The starting design was a 64-residue, three-helix minibinder, modelled against a GyrI-like domain-containing protein from Chitinibacter.

Starting design: MFENIKELFRKAVEKGDSLGVMAILFYVYSLIYRASQSGSSDVEDFKELLEELFEIYDEIEEEQ

Target: MKVTVQQLPPTRVAYLHQVGPYDDSIGRLWQQFMGQLQALQLPFLQHFGISYDNPLQTPPEQCRYATATEVGADFVASGEMQTMEMPGGLYACAEFTGLPDDCRAVWQNLLTEWLPNSDYVFDCERAGFEHYLPTDCFDQQTGAFSCRLCAPVKVRQ

Modelled complex:
């Protein structure tokens, strides 16, 4: 697993969000989001899947998730879509290529194996995210895809 | 055309695999964007594919 610690800039995004269990309803949220992106003909700069809560510590009905895309300073959201600034700072970013089921294992390794053996600790004031770029790969035969799995971190005291 | 992608998407929706759903939607959106940037006539095929994926999603949800 290749992990790099990167200083990322803050990013202005347009997003939809939900509160509730991290379950198959997230797929519906993404479908709704993609429909809005296509209707608005937004460019594909960066996309994010943002998880704000730890489901082991937060009741399922209170878990928060957002689907987000980078937008320019001139973008004005309407309807259910909102804008926010994703915080910049240090992130431990794992390069991922594989099937959806493999992605969970990479997240677990990053948080439970890599991070404890590093000079960093998880920053609970920010959210982790999957990071998608237009240059990411997708295998039409198998469904394998690529992204970055980014955990917010700070230097261990 | 795109029958493999549609089948992968159908399976992801049926088993509630949100990450699989999202990965396919991002990929198709990237195809639309790149075709649009290059002026390729393929852009309309990719837009149609995205709409077909939305229809697949709706159909499966109505059955559940």
């Amino acid at each position: 697993m290749k992990v790099t610690v990167q200083q990322l800039p803050p990013t202005r995004v347009a997003y939809l969000h939900q509160v509730g269990p991290y379950d198959d309803s997230i797929g519906r949220l993404w479908q709704q989001f993609m429909g809005q992106l296509q209707a608005l003909q937004l460019p594909f700069l960066q996309h994010f899947g943002i998880s704000y809560d730890n489901p082991l510590q937060t009741p399922p009905e209170q878990c928060r998730y957002a689907t987000a895309t980078e937008v320019g300073a001139d973008f004005v959201a309407s309807g259910e879509m909102q804008t926010m600034e994703m915080p910049g700072g240090l992130y431990a970013c794992a390069e991922f290529t594989g099937l959806p089921d493999d992605c969970r294992a990479v997240w677990q390794n990053l948080l439970t194996e890599w991070l404890p053996n590093s000079d960093y600790v998880f920053d609970c004031e920010r959210a982790g995210f999957e990071h998608y770029l237009p240059t990411d790969c997708f295998d039409q035969q198998t469904g394998a895809f690529s992204c970055r799995l980014c955990a917010p971190v700070k230097v261990r005291q | 055309m795109f029958e493999n992608i549609k089948e992968l998407f159908r399976k992801a929706v049926e088993k509630g695999d949100s990450l699989g759903v999202m990965a396919i939607l991002f990929y198709v959106y990237s195809l639309i964007y790149r075709a649009s940037q290059s002026g390729s006539s393929d852009v309309e095929d990719f837009k149609e594919l995205l709409e077909e994926l939305f229809e697949i999603y709706d159909e499966i949800e109505e059955e559940q």

Helix 2 supplied most of the interface, laying Leu19, Met22, Phe26, Tyr27 and Tyr29 across a largely hydrophobic surface that included target Trp30, Met34, Phe44, Tyr132, Phe138 and Phe145. Helix 3 followed the target helix from Gly27 to Gln38, while helix 1 met the target loop around Gln140.

All structures were computed, and each mutation's effect was inferred from the predicted interface, with nothing measured. Each candidate was built on and compared with the parent sequence, meaning the best design so far, and its mutations were kept only if it ranked better.

## Position 50

The first mutation, p.Leu50Phe, enlarged a helix 3 leucine that rested against target Gln38. The candidate ranked better and became the parent sequence. The ring reached target Met34 and Gly35 as well, and this broader coverage probably outweighed the contacts lost by binder Leu25 and Phe54.

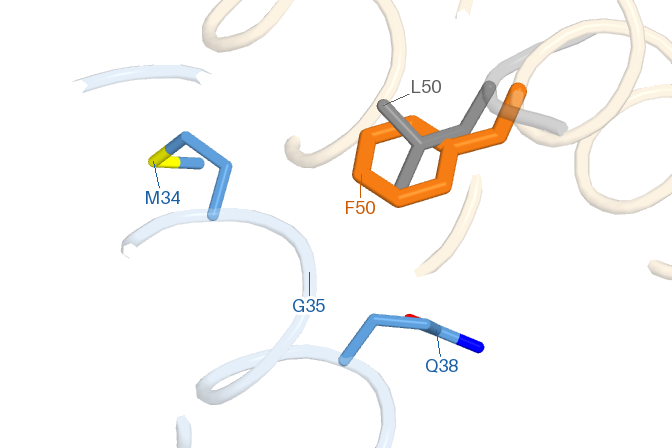
Close-up of p.Leu50Phe, with the old side chain gray, the new one orange, and target Met34, Gly35 and Gln38 blue. Each close-up shows one of several predicted models, with close polar atoms joined by dashes; only those that persist from model to model count as bonds in the text.

## Position 23

In helix 2, p.Ala23Val added bulk where alanine met target Phe138 and Phe145. Predicted affinity was essentially unchanged. Valine touched the same rings, apparently fitting without adding much.

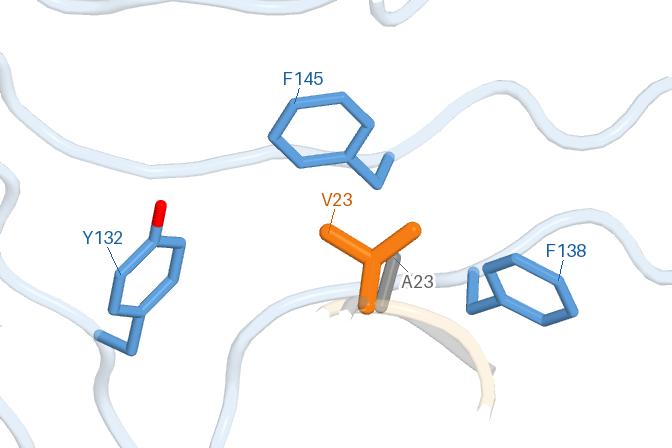
The p.Ala23Val site beside target Tyr132, Phe138 and Phe145.

## Position 18

The serine replaced by p.Ser18Lys lay against target Ile26 and hydrogen-bonded to the backbone of target Asp23 and Gly27. Predicted affinity decreased sharply. Lysine kept only the Ile26 contact, suggesting that this close approach to the target backbone needed a short hydroxyl side chain.

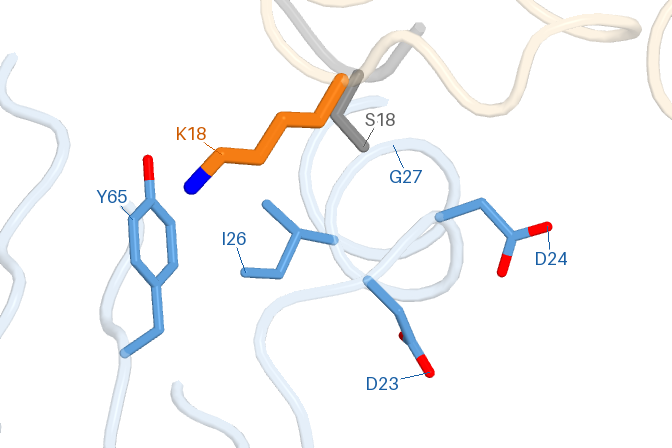
View of p.Ser18Lys with target Asp23, Ile26 and Gly27.

## Position 30

With p.Ser30Asn, an amide replaced a helix 2 hydroxyl beside target Phe44. The candidate ranked about the same. Asparagine added a hydrogen bond to the backbone of target Pro134, perhaps offset by binder Tyr33 losing touch with Phe44.

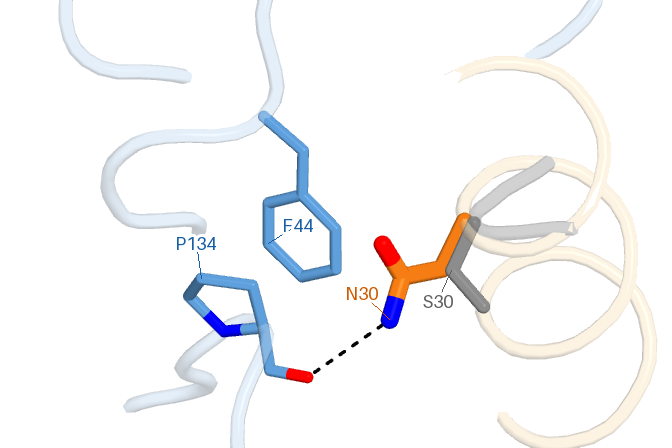
Target Phe44 and Pro134 around p.Ser30Asn.

## Positions 16 and 32

The pair p.Gly16Lys/p.Ile32Lys changed a loop glycine that grazed target Asp24 and a helix 2 isoleucine against target Gln38. This candidate was expected to be a much weaker binder. Lys16 formed a salt bridge with Asp24 and Lys32 still met Gln38, but binder Val21 and Ala23 lost contacts. Losing either glycine's backbone freedom or isoleucine's hydrophobic bulk could have been responsible.

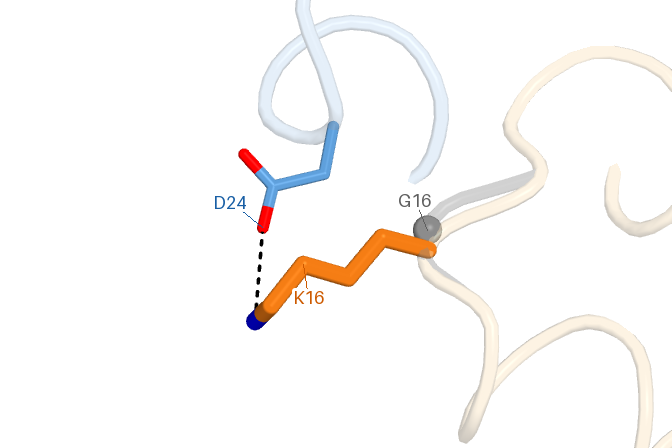
The p.Gly16Lys site with target Asp24.

## Position 8

In helix 1, p.Leu8Asn put a polar residue where leucine touched target Thr142. It was predicted to be highly damaging. Asparagine traded that contact for a hydrogen bond to the backbone of target Gln140, probably a poor substitute for nonpolar packing.

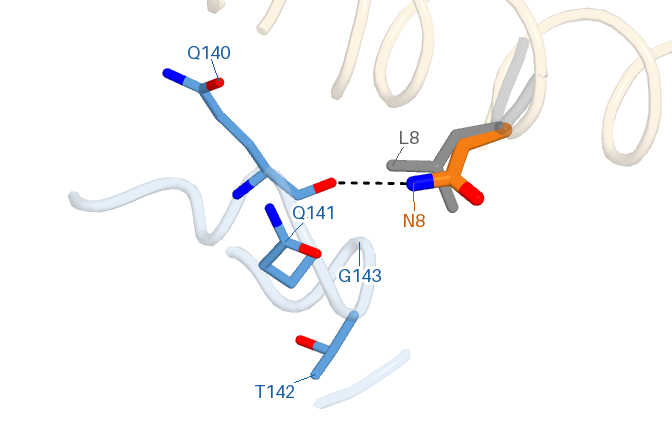
View of p.Leu8Asn beside target Gln140 through Gly143.

## The hydroxyl at position 27

The mutation p.Tyr27Phe removed the hydroxyl from a tyrosine that lay against target Phe138 and Gln140 and hydrogen-bonded to the latter. It was predicted to be tolerated, without gain. The ring kept both neighbors, so the hydrogen bond appeared dispensable.

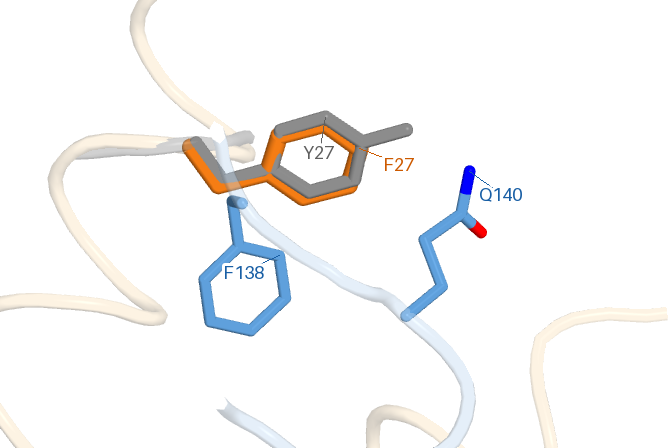
Target Phe138 and Gln140 beside p.Tyr27Phe.

## Positions 30 and 33

Late in helix 2, p.Ser30Val/p.Tyr33Met altered two residues touching target Phe44, with the tyrosine also reaching target Pro43. The ranking hardly moved. Valine added contact with target Pro134 while methionine only skimmed the target loop, so a gain and a loss may have cancelled.

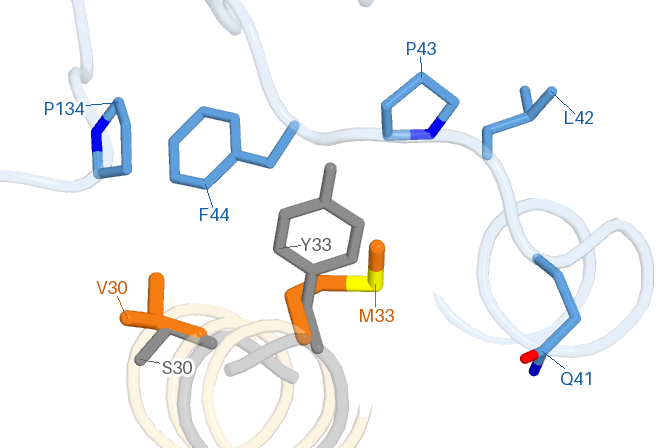
The p.Ser30Val/p.Tyr33Met pair with target Pro43, Phe44 and Pro134.

## The ring at position 27

Next, p.Tyr27Val removed the whole ring that met target Phe138 and Gln140. The candidate ranked far worse. Valine reached only Phe138, which binder Ala23 no longer touched. Since phenylalanine had been tolerated, the ring's size and reach were the likely requirement.

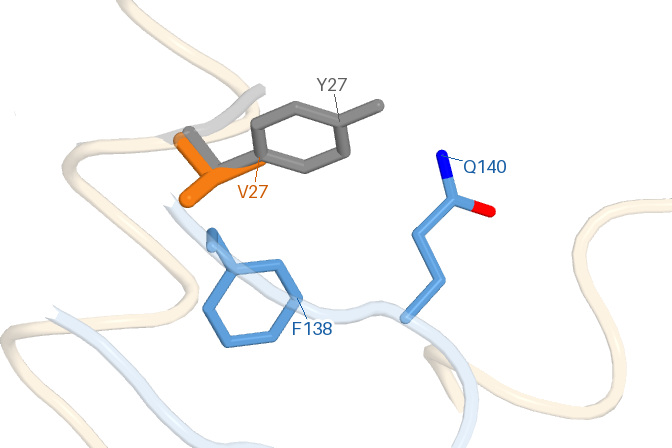
View of p.Tyr27Val with target Phe138 and Gln140.

## Position 29

The tyrosine altered by p.Tyr29Phe sat among target Met34, Leu37, Gln38 and Phe44, hydrogen-bonding to the backbone of target Leu37 and Leu42. The candidate was predicted to bind worse. Phenylalanine preserved the packing without those bonds, implying that this hydroxyl was a useful anchor.

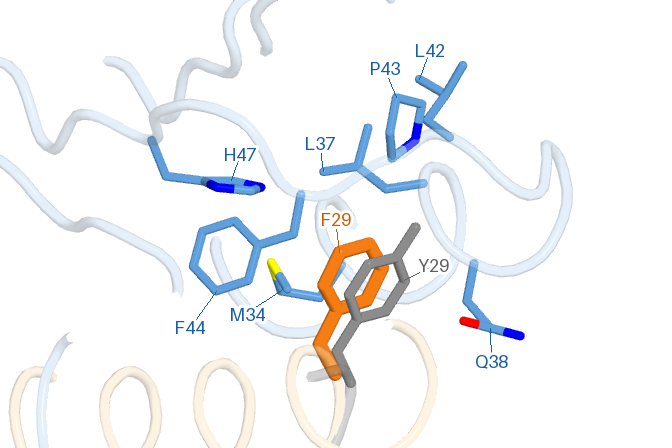
The p.Tyr29Phe site among target Met34, Leu37, Gln38, Leu42 and Phe44.

## Position 61

Near the end of helix 3, p.Glu61Ile replaced a glutamate that formed a salt bridge with target Arg28. Predicted affinity decreased. Isoleucine scarcely reached the arginine, and the lost charge pairing plausibly accounted for the decline.

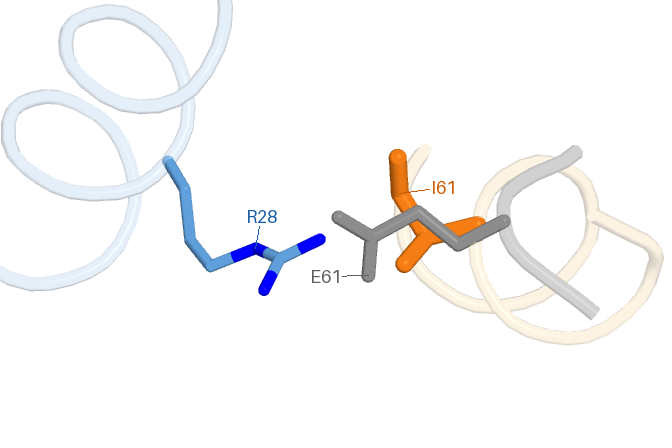
Target Arg28 beside p.Glu61Ile.

## Position 57

The mutation p.Tyr57Thr shortened a helix 3 residue that covered target Gly27, Arg28 and Gln31 and hydrogen-bonded to the Arg28 backbone. It was predicted to be advantageous and joined the parent sequence. Threonine touched and hydrogen-bonded to Gln31, perhaps fitting more easily between the helices. Binder Glu61 lost its salt bridge, so that pairing was evidently not essential in this setting.

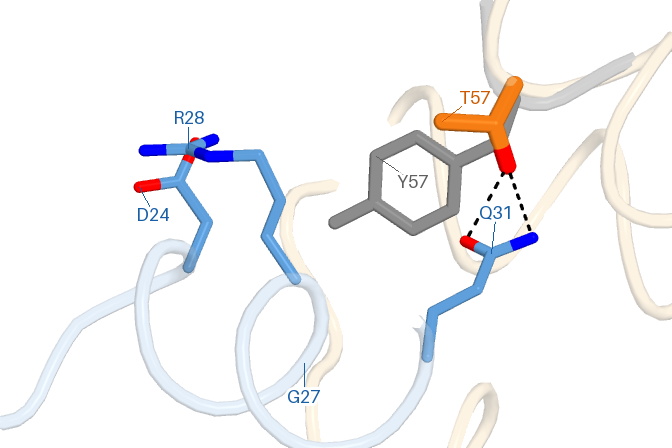
View of p.Tyr57Thr with target Gly27, Arg28 and Gln31.

## Position 34

In helix 2, p.Arg34His replaced an arginine that by then only brushed target Pro134. Predicted affinity held steady. Histidine made no lasting target contact, consistent with a peripheral position.

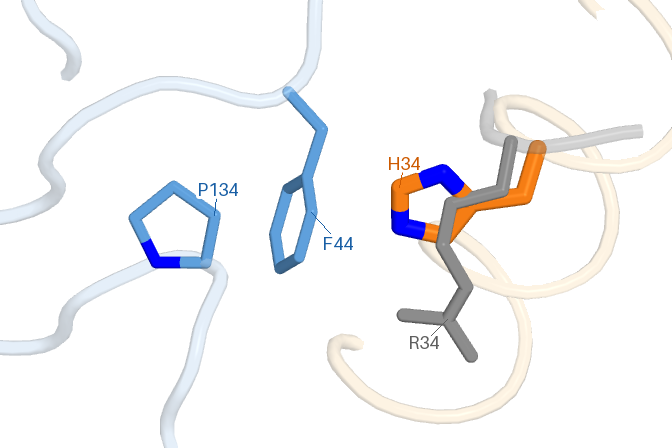
The p.Arg34His site with target Phe44 and Pro134.

## Position 54

With p.Phe54Leu, helix 3 gave up a ring lying on target Gln31 and Gly35. This candidate was predicted to bind much worse. Leucine made only glancing contact with Gln31, probably lacking the reach to cover the surface left open by the target's glycine.

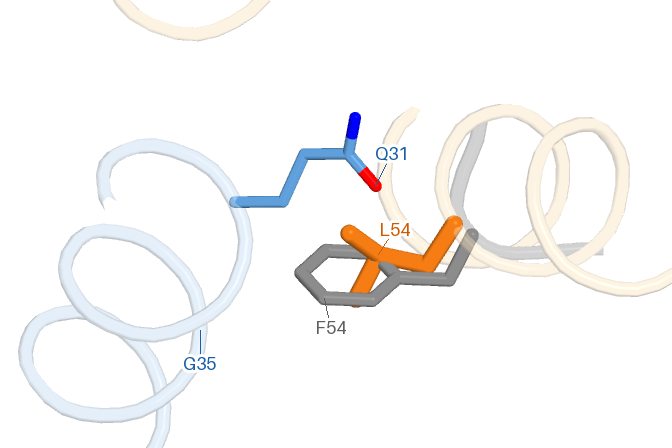
Target Gln31 and Gly35 around p.Phe54Leu.

## Positions 23 and 33

The pair p.Ala23Val/p.Tyr33Gln changed the alanine against target Phe138 and Phe145 and a tyrosine then resting only on target Pro43. It ranked better, and both mutations entered the parent sequence. Valine kept alanine's partners, while glutamine met Pro43 and target Phe44 and hydrogen-bonded to the Phe44 backbone. Valine's earlier neutral result pointed toward glutamine as the cause, but glutamine was never tested alone.

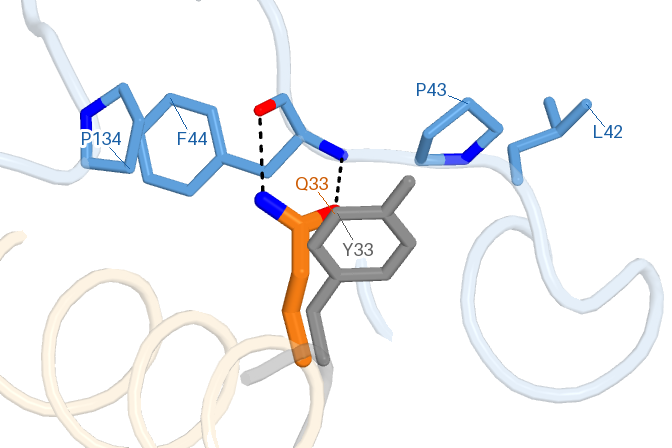
View of p.Tyr33Gln with target Leu42, Pro43 and Phe44.

## Glutamate at position 17

In the loop before helix 2, p.Asp17Glu lengthened an acidic residue touching target Pro100. The candidate ranked level with the parent sequence. Glutamate kept that contact but lay near the like charge of target Asp101, offering no obvious benefit.

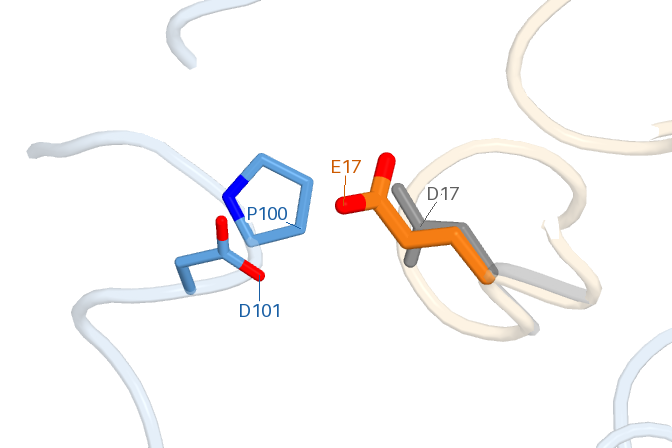
Target Pro100 and Asp101 beside p.Asp17Glu.

## Tryptophan at position 17

The same aspartate beside target Pro100 became a large aromatic in p.Asp17Trp. Predicted affinity decreased steeply. The complex could not be modelled reliably, so contacts offered no explanation.

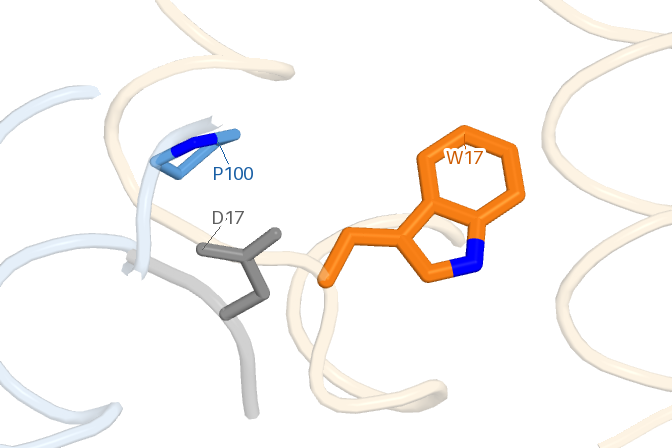
The p.Asp17Trp site with target Pro100.

## Position 22

In helix 2, p.Met22Leu put a branched side chain where methionine met target Trp30 and Tyr132. The change was predicted to be neutral. Leucine kept both contacts, suggesting that similar hydrophobic bulk sufficed.

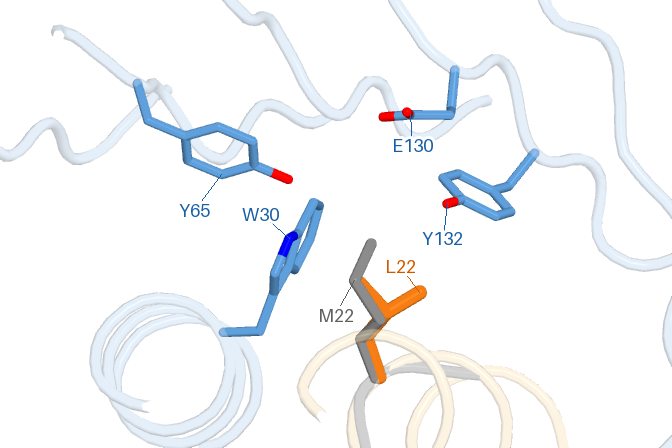
View of p.Met22Leu among target Trp30, Tyr65, Glu130 and Tyr132.

## Position 20

The mutation p.Gly20Ala added a methyl group to a helix 2 glycine just within reach of target Pro100. The ranking stayed about the same. Alanine settled against Pro100 as binder Asp17 lost that contact, possibly an even exchange.

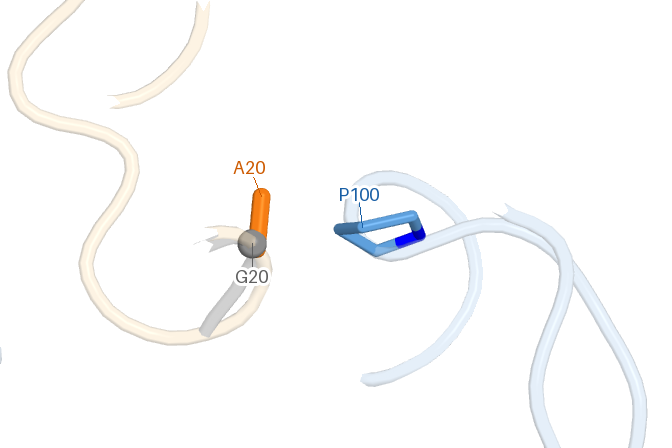
Target Pro100 beside p.Gly20Ala.

## What the predictions favored

The best design carried p.Ala23Val/p.Tyr33Gln/p.Leu50Phe/p.Tyr57Thr. It ranked far better than the start, and its interface was predicted with confidence.

Final design: MFENIKELFRKAVEKGDSLGVMVILFYVYSLIQRASQSGSSDVEDFKELFEELFEITDEIEEEQ

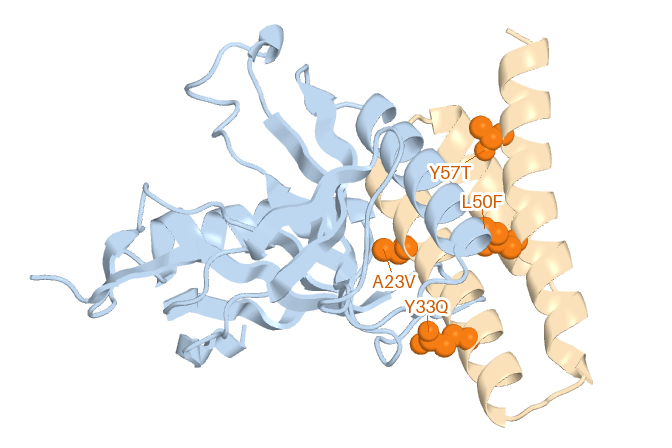
The whole final complex, with the target pale blue, the binder pale orange and side chains that differ from the start as orange spheres.

The predictions favored a hydrophobic face on helix 2, with methionine or leucine at 22, alanine or valine at 23, and an aromatic ring at 27 against target Phe138 and Gln140. Binder Leu19 and Phe26 also made broad contacts but were never varied. On the flanking helices, Leu8 suited the loop around target Thr142, and phenylalanine outranked leucine at both 50 and 54, along target Gln31 to Gln38.

The favored polar residues mostly reached the target backbone: Ser18 near target Asp23 and Gly27, Tyr29 near target Leu37 and Leu42, and Gln33, introduced with Val23, near target Phe44. At 57, a small threonine bonded to target Gln31 was preferred over tyrosine.

The predictions argued against lysine at 18, tryptophan at 17, asparagine at 8, paired lysines at 16 and 32, and isoleucine in place of a salt-bridged Glu61. They also disfavored removing the rings at 27 and 54 or the hydroxyl at 29. A new hydrogen bond or salt bridge did not by itself ensure higher predicted affinity, particularly when existing packing was lost.